Mutating a minibinder against a bS18 alanine N-acetyltransferase

The surface covered by this binder consists of several beta strands and the helices and loops around them, with hydrophobic patches lying among polar and charged side chains. It belongs to the [ribosomal protein bS18]-alanine N-acetyltransferase from Acidobacteriota, and the sequence used may be one domain of that protein.

Target sequence: MLAIEQASFTNPWTRDMYLAELENRGVSYCFLARNDAGRVVGFCSFWRILDELHINNLAVLPEHRRTGVGSALLAHVLKEGERLGAHRATLEVRRSNDAARLLYERFGFSVRGVRQAYYTGPVEDALVLWREGLTAAAGS

Starting minibinder, 70 residues: QKFDEEKFSLSPSQQPRLQSMARAKADGDLEAFISSYRALLADASESTREALSEIFRFLREDDYVVYANQ

Modelled complex:
Amino acid sequence: MLAIEQASFTNPWTRDMYLAELENRGVSYCFLARNDAGRVVGFCSFWRILDELHINNLAVLPEHRRTGVGSALLAHVLKEGERLGAHRATLEVRRSNDAARLLYERFGFSVRGVRQAYYTGPVEDALVLWREGLTAAAGS
Amino acid sequence: QKFDEEKFSLSPSQQPRLQSMARAKADGDLEAFISSYRALLADASESTREALSEIFRFLREDDYVVYANQ
Repeated sequence: MLAIEQASFTNPWTRDMYLAELENRGVSYCFLARNDAGRVVGFCSFWRILDELHINNLAVLPEHRRTGVGSALLAHVLKEGERLGAHRATLEVRRSNDAARLLYERFGFSVRGVRQAYYTGPVEDALVLWREGLTAAAGS
Repeated sequence: QKFDEEKFSLSPSQQPRLQSMARAKADGDLEAFISSYRALLADASESTREALSEIFRFLREDDYVVYANQ
């Protein structure tokens, strides 16, 4: 059963924690995925805050949703997060986004919270997903 | 076809602006989308500016599939 929790990234505490980590580490990244013609067909933005990998955006052109671009980007980001010293990962998606939830569940994430009315165009709750442990177990 | 991955770093001021740009697009707020992009470019180096313009063009598409947005 989904955990229900109201949270907001406009909260000054959360923003101040992000700003403090940026001042201390100063490291954030984007991966771009390009096709043979050089067009960007997907991207992911992420950073490490404290011991957490935060995936801020992950999006893919629809003609590539079944070609593994999203999974490949996610795999690279999780590997980079582990290399950077993160021990867990988190992200938000629209509550209605079943495809994203299923993708992340295959990568070991689970829904751990809900942010009510987090999105505004249209208004919708966000699911907050977490994966505990980024250190790879031997043998996939 | 296979795809190639390219990684680039964002400065501390650029990451929150990229998040704001992507969020404004997801919310359908064109004015905020454009102003966030302009603010993002104002601090960008030449090489970073090119990568950011590619993300801007990507985000202009109306039918991309979102797997995460903060």

The starting binder paired two of its strands with the target's backbone and rested its first and third helices on the neighbouring surface. Each mutant was made from the working design, meaning the best one up to that point, and compared with it. All structures and outcomes here were computed, and none was measured in an experiment.

1. With p.Val65Gln, the predicted affinity of the binder for the target stayed about where it was. Val65, in the binder's second strand, had paired its backbone with target Val60 and rested against target Pro62 and Arg65. Glutamine could in principle keep that pairing, but the mutant could not be placed reliably, so its contacts were unknown. The starting sequence remained the working design.

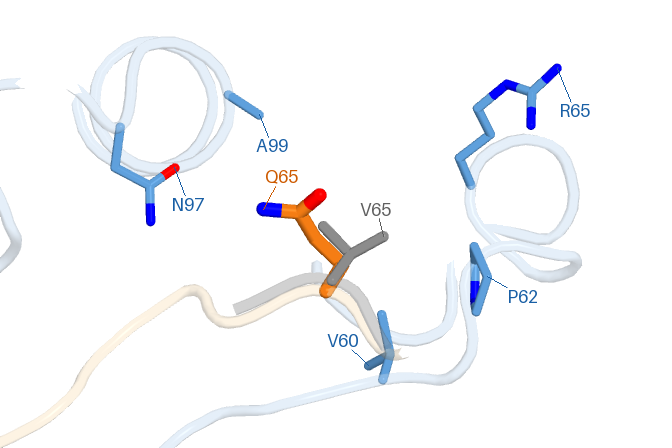
The p.Val65Gln site with target Val60, Pro62 and Arg65, showing the old side chain in gray, the new one in orange and target residues in blue. Only one of the repeated predictions is pictured each time, with dashes for its possible hydrogen bonds; the discussion ignores those that don't recur across predictions.

2. After p.Lys2Glu, the binder was predicted to bind tighter. Lys2, in the binder's N-terminal loop, had grazed target Arg34, Asn35 and Asp36, while glutamate only brushed Asn35. Reversing the charge near target Arg34 may have helped, but such faint contacts did not explain the gain. The mutation was carried forward.

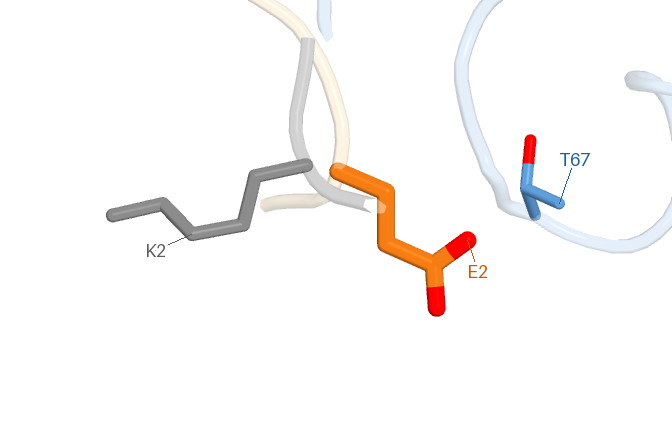
The p.Lys2Glu site with target Thr67.

3. For p.Glu54Ile, computed binding to the target was much lower. Glu54, in the binder's third helix, had formed a salt bridge with target Arg34 and leaned on target Val40. The mutant had no dependable placement. Isoleucine cannot pair with arginine's charge, so losing the salt bridge was a plausible cause.

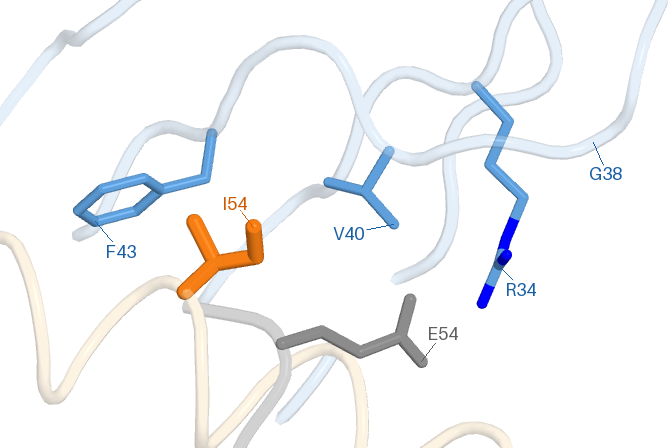
The p.Glu54Ile site with target Arg34, Val40 and Phe43.

4. With p.Pro12Tyr, predicted affinity fell. Pro12 sat in the loop before the binder's first helix and made no consistent contact with the target, and the mutant's position was uncertain. Contacts therefore offered no explanation, although proline's rigidity may have helped shape the loop.

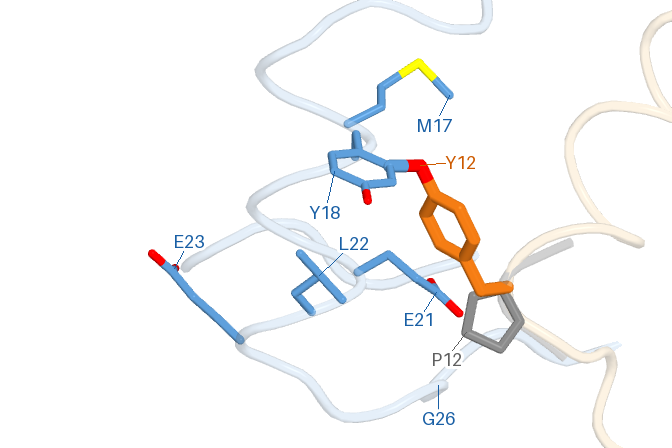
The p.Pro12Tyr site with target Met17, Tyr18, Glu21 and Leu22.

5. After p.Phe58Tyr, the binder was expected to bind far more loosely. Phe58, in the binder's third helix, had nestled among target Val40, Val41, Gly42, Phe43, Ala59, Val60 and Leu61. No trustworthy arrangement emerged for the mutant. Tyrosine adds only a hydroxyl, which suggested that this hydrophobic site lacked either the room or a hydrogen-bond partner for it.

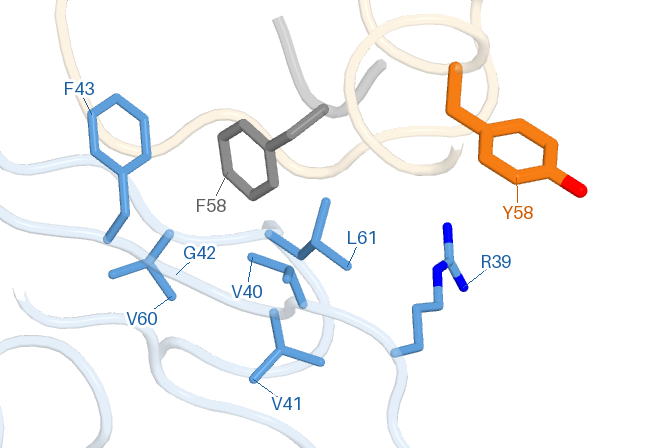
The p.Phe58Tyr mutant laid onto the earlier design's pose, with target Val40, Phe43, Val60 and Leu61.

6. For p.Phe8Lys, modelled binding was much lower. Phe8, in the binder's first strand, had paired its backbone with target Cys30 and covered Cys30 and Leu32 with its ring. Where the mutant sat was unclear, but a flexible, charged lysine was probably a poor cover for this nonpolar patch.

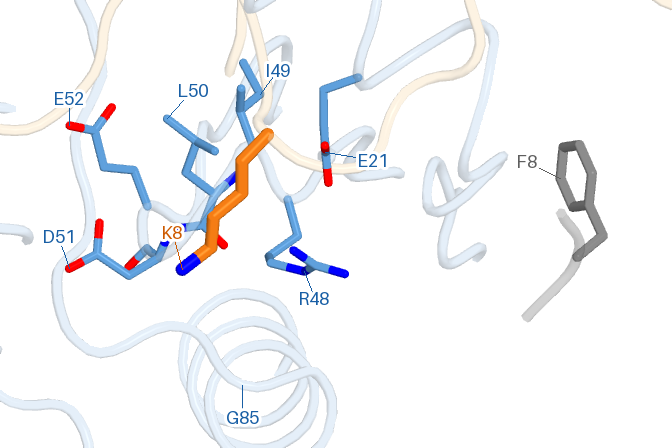
The p.Phe8Lys mutant laid onto the earlier design's pose, with target Arg48, Ile49, Leu50, Asp51 and Glu52.

7. With p.Glu6Val, the computed affinity dropped. Binder Glu6, also in the first strand, had made backbone and side-chain contact with target Leu32 and a salt bridge with target Arg34. The mutant complex was too uncertain to interpret. Valine generally suits strands, so the missing charge seemed the likelier problem, as at binder position 54.

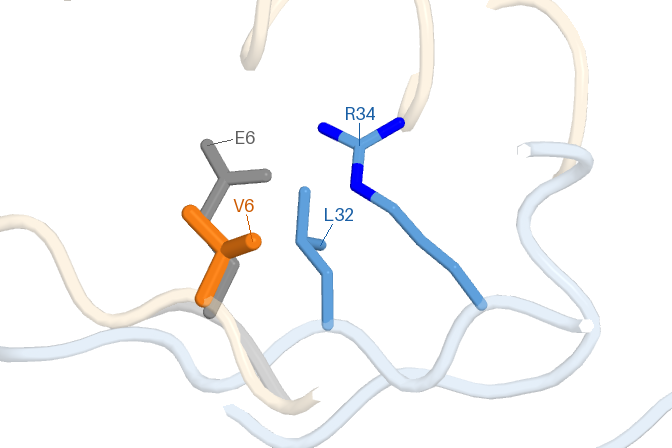
The p.Glu6Val site with target Leu32 and Arg34.

8. After p.Tyr64Trp, the binder was predicted to hold on far more weakly. Tyr64, in the loop leading into the binder's second strand, had rested on target Ala59. The mutant found no convincing position. The larger indole may have fitted the loop badly, but the modest original contact did not account for so large a loss.

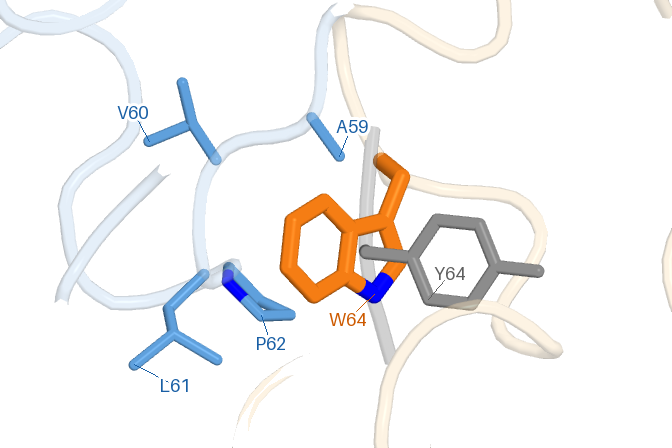
The p.Tyr64Trp site with target Ala59, Val60, Leu61 and Pro62.

9. For p.Gln15Ile, predicted binding was lower. Gln15, in the binder's first helix, had lain against target Ser28 and Trp47 and hydrogen-bonded to target Asn56. The new contacts could not be established. Isoleucine's branched side chain makes no hydrogen bonds, which probably made it a worse match for this partly polar site.

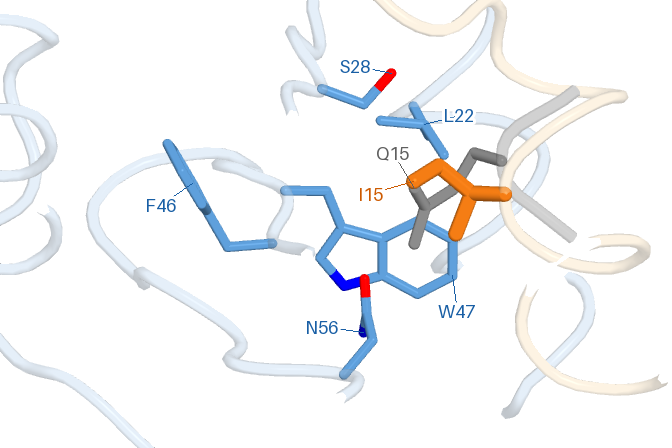
The p.Gln15Ile site with target Ser28, Trp47 and Asn56.

10. With p.Glu5Met, the predicted affinity rose sharply. Glu5, in the binder's first strand, had touched and hydrogen-bonded to target His76. Methionine gave up that bond but stayed against His76 and also reached target Phe31, Ala33, Ala72 and Leu73. Its flexible, nonpolar chain apparently filled a hydrophobic pocket between a target strand and helix. Nearby, binder Phe3 traded target Ala72 for Val41, while farther off, binder Tyr64 lost contact with target Ala59. The mutation joined p.Lys2Glu in the working design.

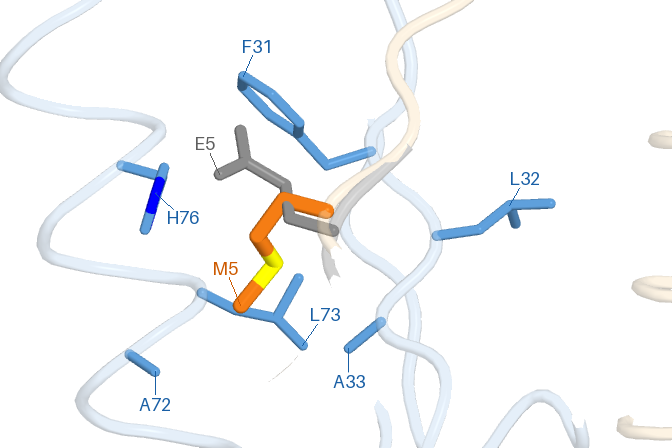
The p.Glu5Met site with target Phe31, Ala33, Ala72, Leu73 and His76.

11. After p.Leu10Thr, the binder was expected to bind much more loosely. Leu10, just past the binder's first strand, had hydrogen-bonded through its backbone to target Ser28 and lain across Ser28 and Cys30. Threonine kept the backbone pairing but no longer reached Cys30. The binder shifted, and the ring of its Phe8 also came off target Cys30, suggesting that leucine's longer, nonpolar side chain had helped seat this region.

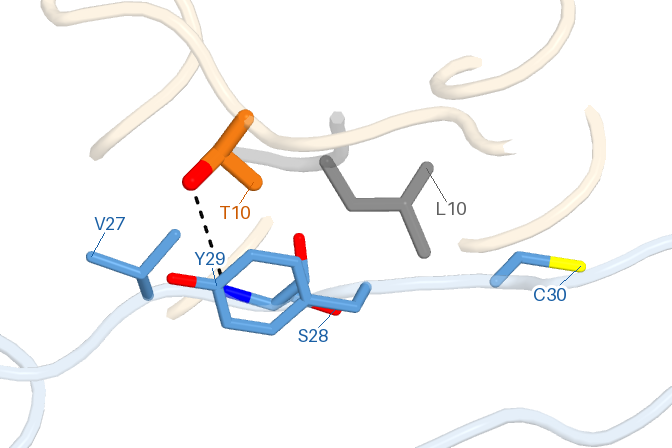
The p.Leu10Thr site with target Ser28, Tyr29 and Cys30.

12. For p.Ala51Gln, computed binding was far lower. At this position in the binder's third helix, both residues only skimmed target Leu32, so the local contacts did not explain the result. Elsewhere, binder Leu10 lost a hydrogen bond to target Ser28, and binder Gln15 lost those to target Ser28 and Ser45. The bulkier residue may have disturbed the binder's own packing.

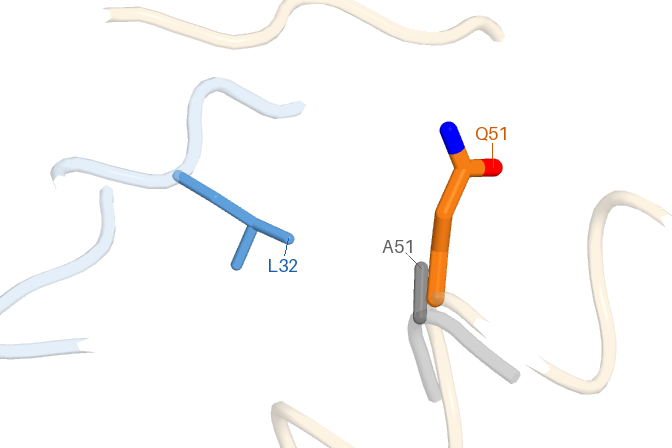
The p.Ala51Gln site with target Leu32.

13. With p.Gln19Glu, modelled affinity fell steeply. Gln19, in the binder's first helix, had rested on target Asn56, whereas glutamate hydrogen-bonded to target Ser45 and Asn57. Meanwhile, binder Leu10 lost part of its hold on target Ser28, and binder Gln15 lost its bond to the backbone of target Tyr29. The new bonds perhaps could not repay those losses and the cost of partly burying a charge.

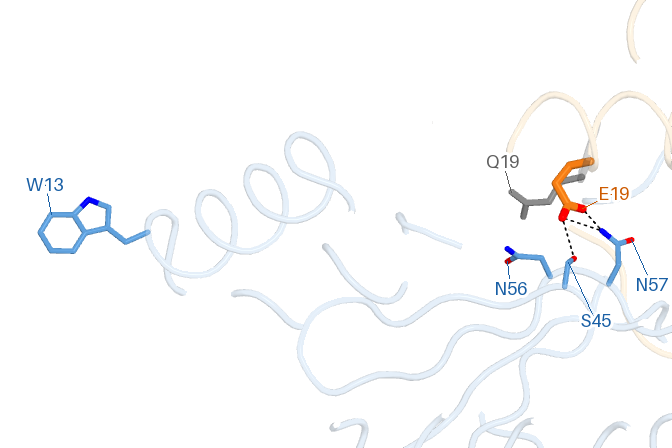
The p.Gln19Glu site with target Ser45, Asn56 and Asn57.

14. After p.Leu10Trp, the binder was predicted to bind far less tightly. Leucine had fitted against target Ser28 and Cys30, and the tryptophan mutant could not be positioned with any certainty. Together with the threonine result, this suggested a need for a medium-sized hydrophobic side chain, with threonine too short or polar and tryptophan too bulky.

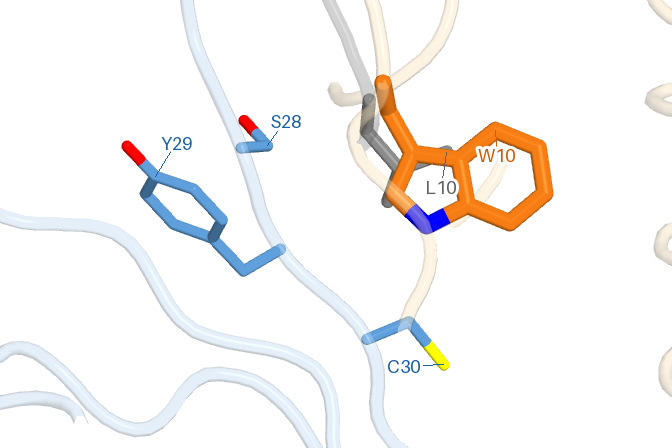
The p.Leu10Trp site with target Ser28, Tyr29 and Cys30.

15. For p.Ala68Ile, expected binding was much lower. Ala68, in the binder's second strand, had touched target Asn57 and Leu58 and paired with the Leu58 backbone. Isoleucine kept the pairing and reached target Val60, Ala100, Leu103 and Tyr104, the pocket used by binder Tyr67. However, binder Gln15 lost hydrogen bonds to target Tyr29 and Asn56, as did binder Asp27 to target Thr120. Accommodating the larger residue may have strained the rest of the interface.

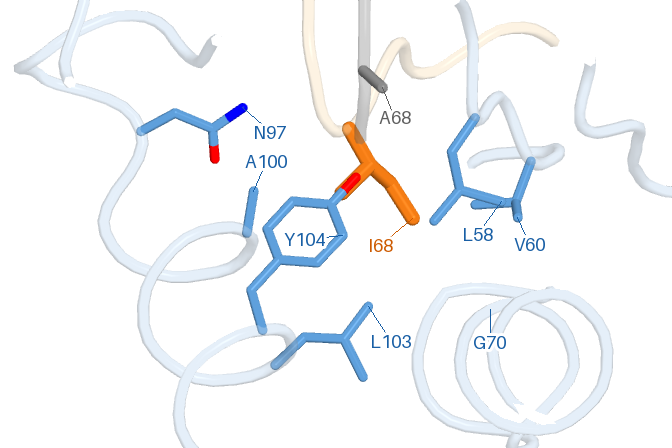
The p.Ala68Ile site, with the old binder laid onto the new pose, beside target Leu58, Val60, Ala100, Leu103 and Tyr104.

16. With p.Tyr67Phe, the predicted affinity dropped sharply. In the binder's second strand, both residues made the same backbone bonds and sat among target Leu58, Val60, Ala99, Ala100, Leu103 and Tyr104. The local contacts thus left the value of the hydroxyl unexplained. The differences lay elsewhere, including binder Met5 parting from target Phe31, and binder Leu10 and Gln15 losing hydrogen bonds to target Ser28.

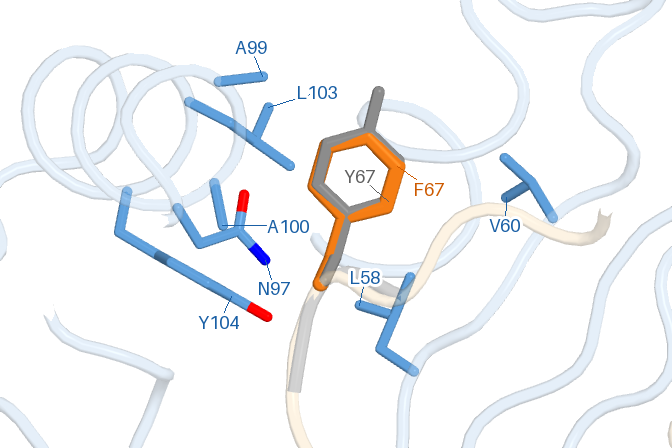
The p.Tyr67Phe site with target Leu58, Val60, Ala100, Leu103 and Tyr104.

17. After p.Leu59Glu, the binder was computed to bind much more weakly. Leu59, in the binder's third helix, had pressed against target Phe43, which glutamate hardly reached. A carboxylate probably made a poor partner for that aromatic ring. Binder Arg57 also came close to the like-charged target Arg39, and binder Leu10 lost contacts with target Ser28.

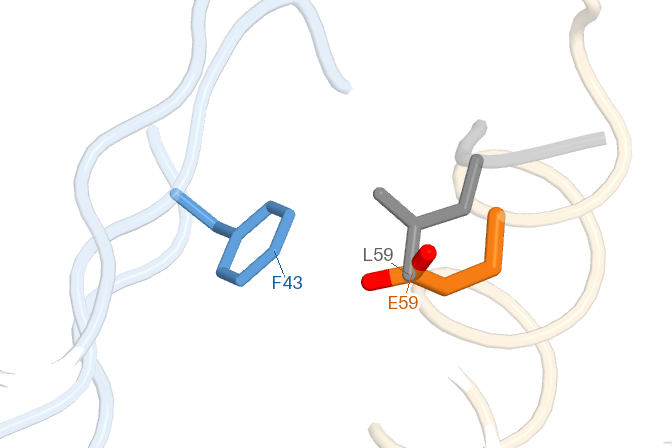
The p.Leu59Glu site with target Phe43.

The best design overall was p.Lys2Glu + p.Glu5Met. Its interface was modelled with confidence, and it was predicted to bind far better than the starting design.

Final sequence: QEFDMEKFSLSPSQQPRLQSMARAKADGDLEAFISSYRALLADASESTREALSEIFRFLREDDYVVYANQ

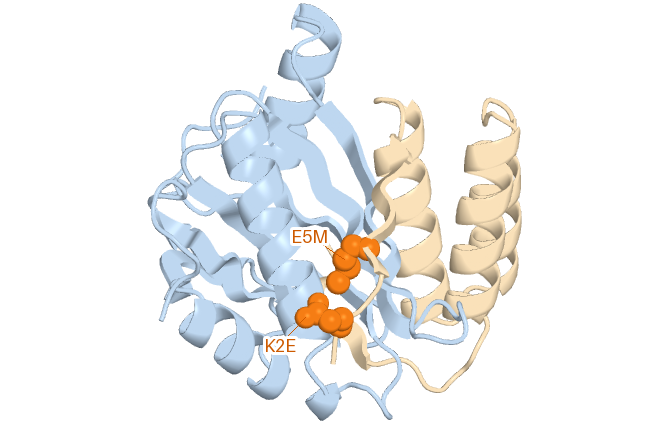
The whole final complex, with the target in pale blue, the binder in pale orange and the side chains changed by p.Lys2Glu + p.Glu5Met as orange spheres.

For this target, the predictions favored a binder that pairs one strand along target Cys30 to Arg34 and another along target Asn56 to Val60, with closely fitted hydrophobic side chains around them. The largest gain came from methionine at binder position 5, in the pocket by target Phe31 and Leu73. The other preferred nonpolar contacts were binder Phe8 and Leu10 over target Cys30, binder Phe58 and Leu59 around target Phe43, and binder Tyr67 against target Leu103 and Tyr104.

At polar sites, the predictions favored glutamates at binder positions 6 and 54 facing target Arg34, and neutral glutamines at binder positions 15 and 19 near target Asn56. They also preferred glutamate to lysine at binder position 2, for unclear reasons, and were indifferent between valine and glutamine at 65.

The changes they disfavored in the binder were charge at positions 8, 19 and 59, extra bulk at 10, 12, 51, 64 and 68, and a short polar residue at 10. Even exchanging phenylalanine and tyrosine at 58 or 67 was predicted to be costly. New local contacts sometimes came with losses elsewhere, so a mutation was best judged across the whole interface.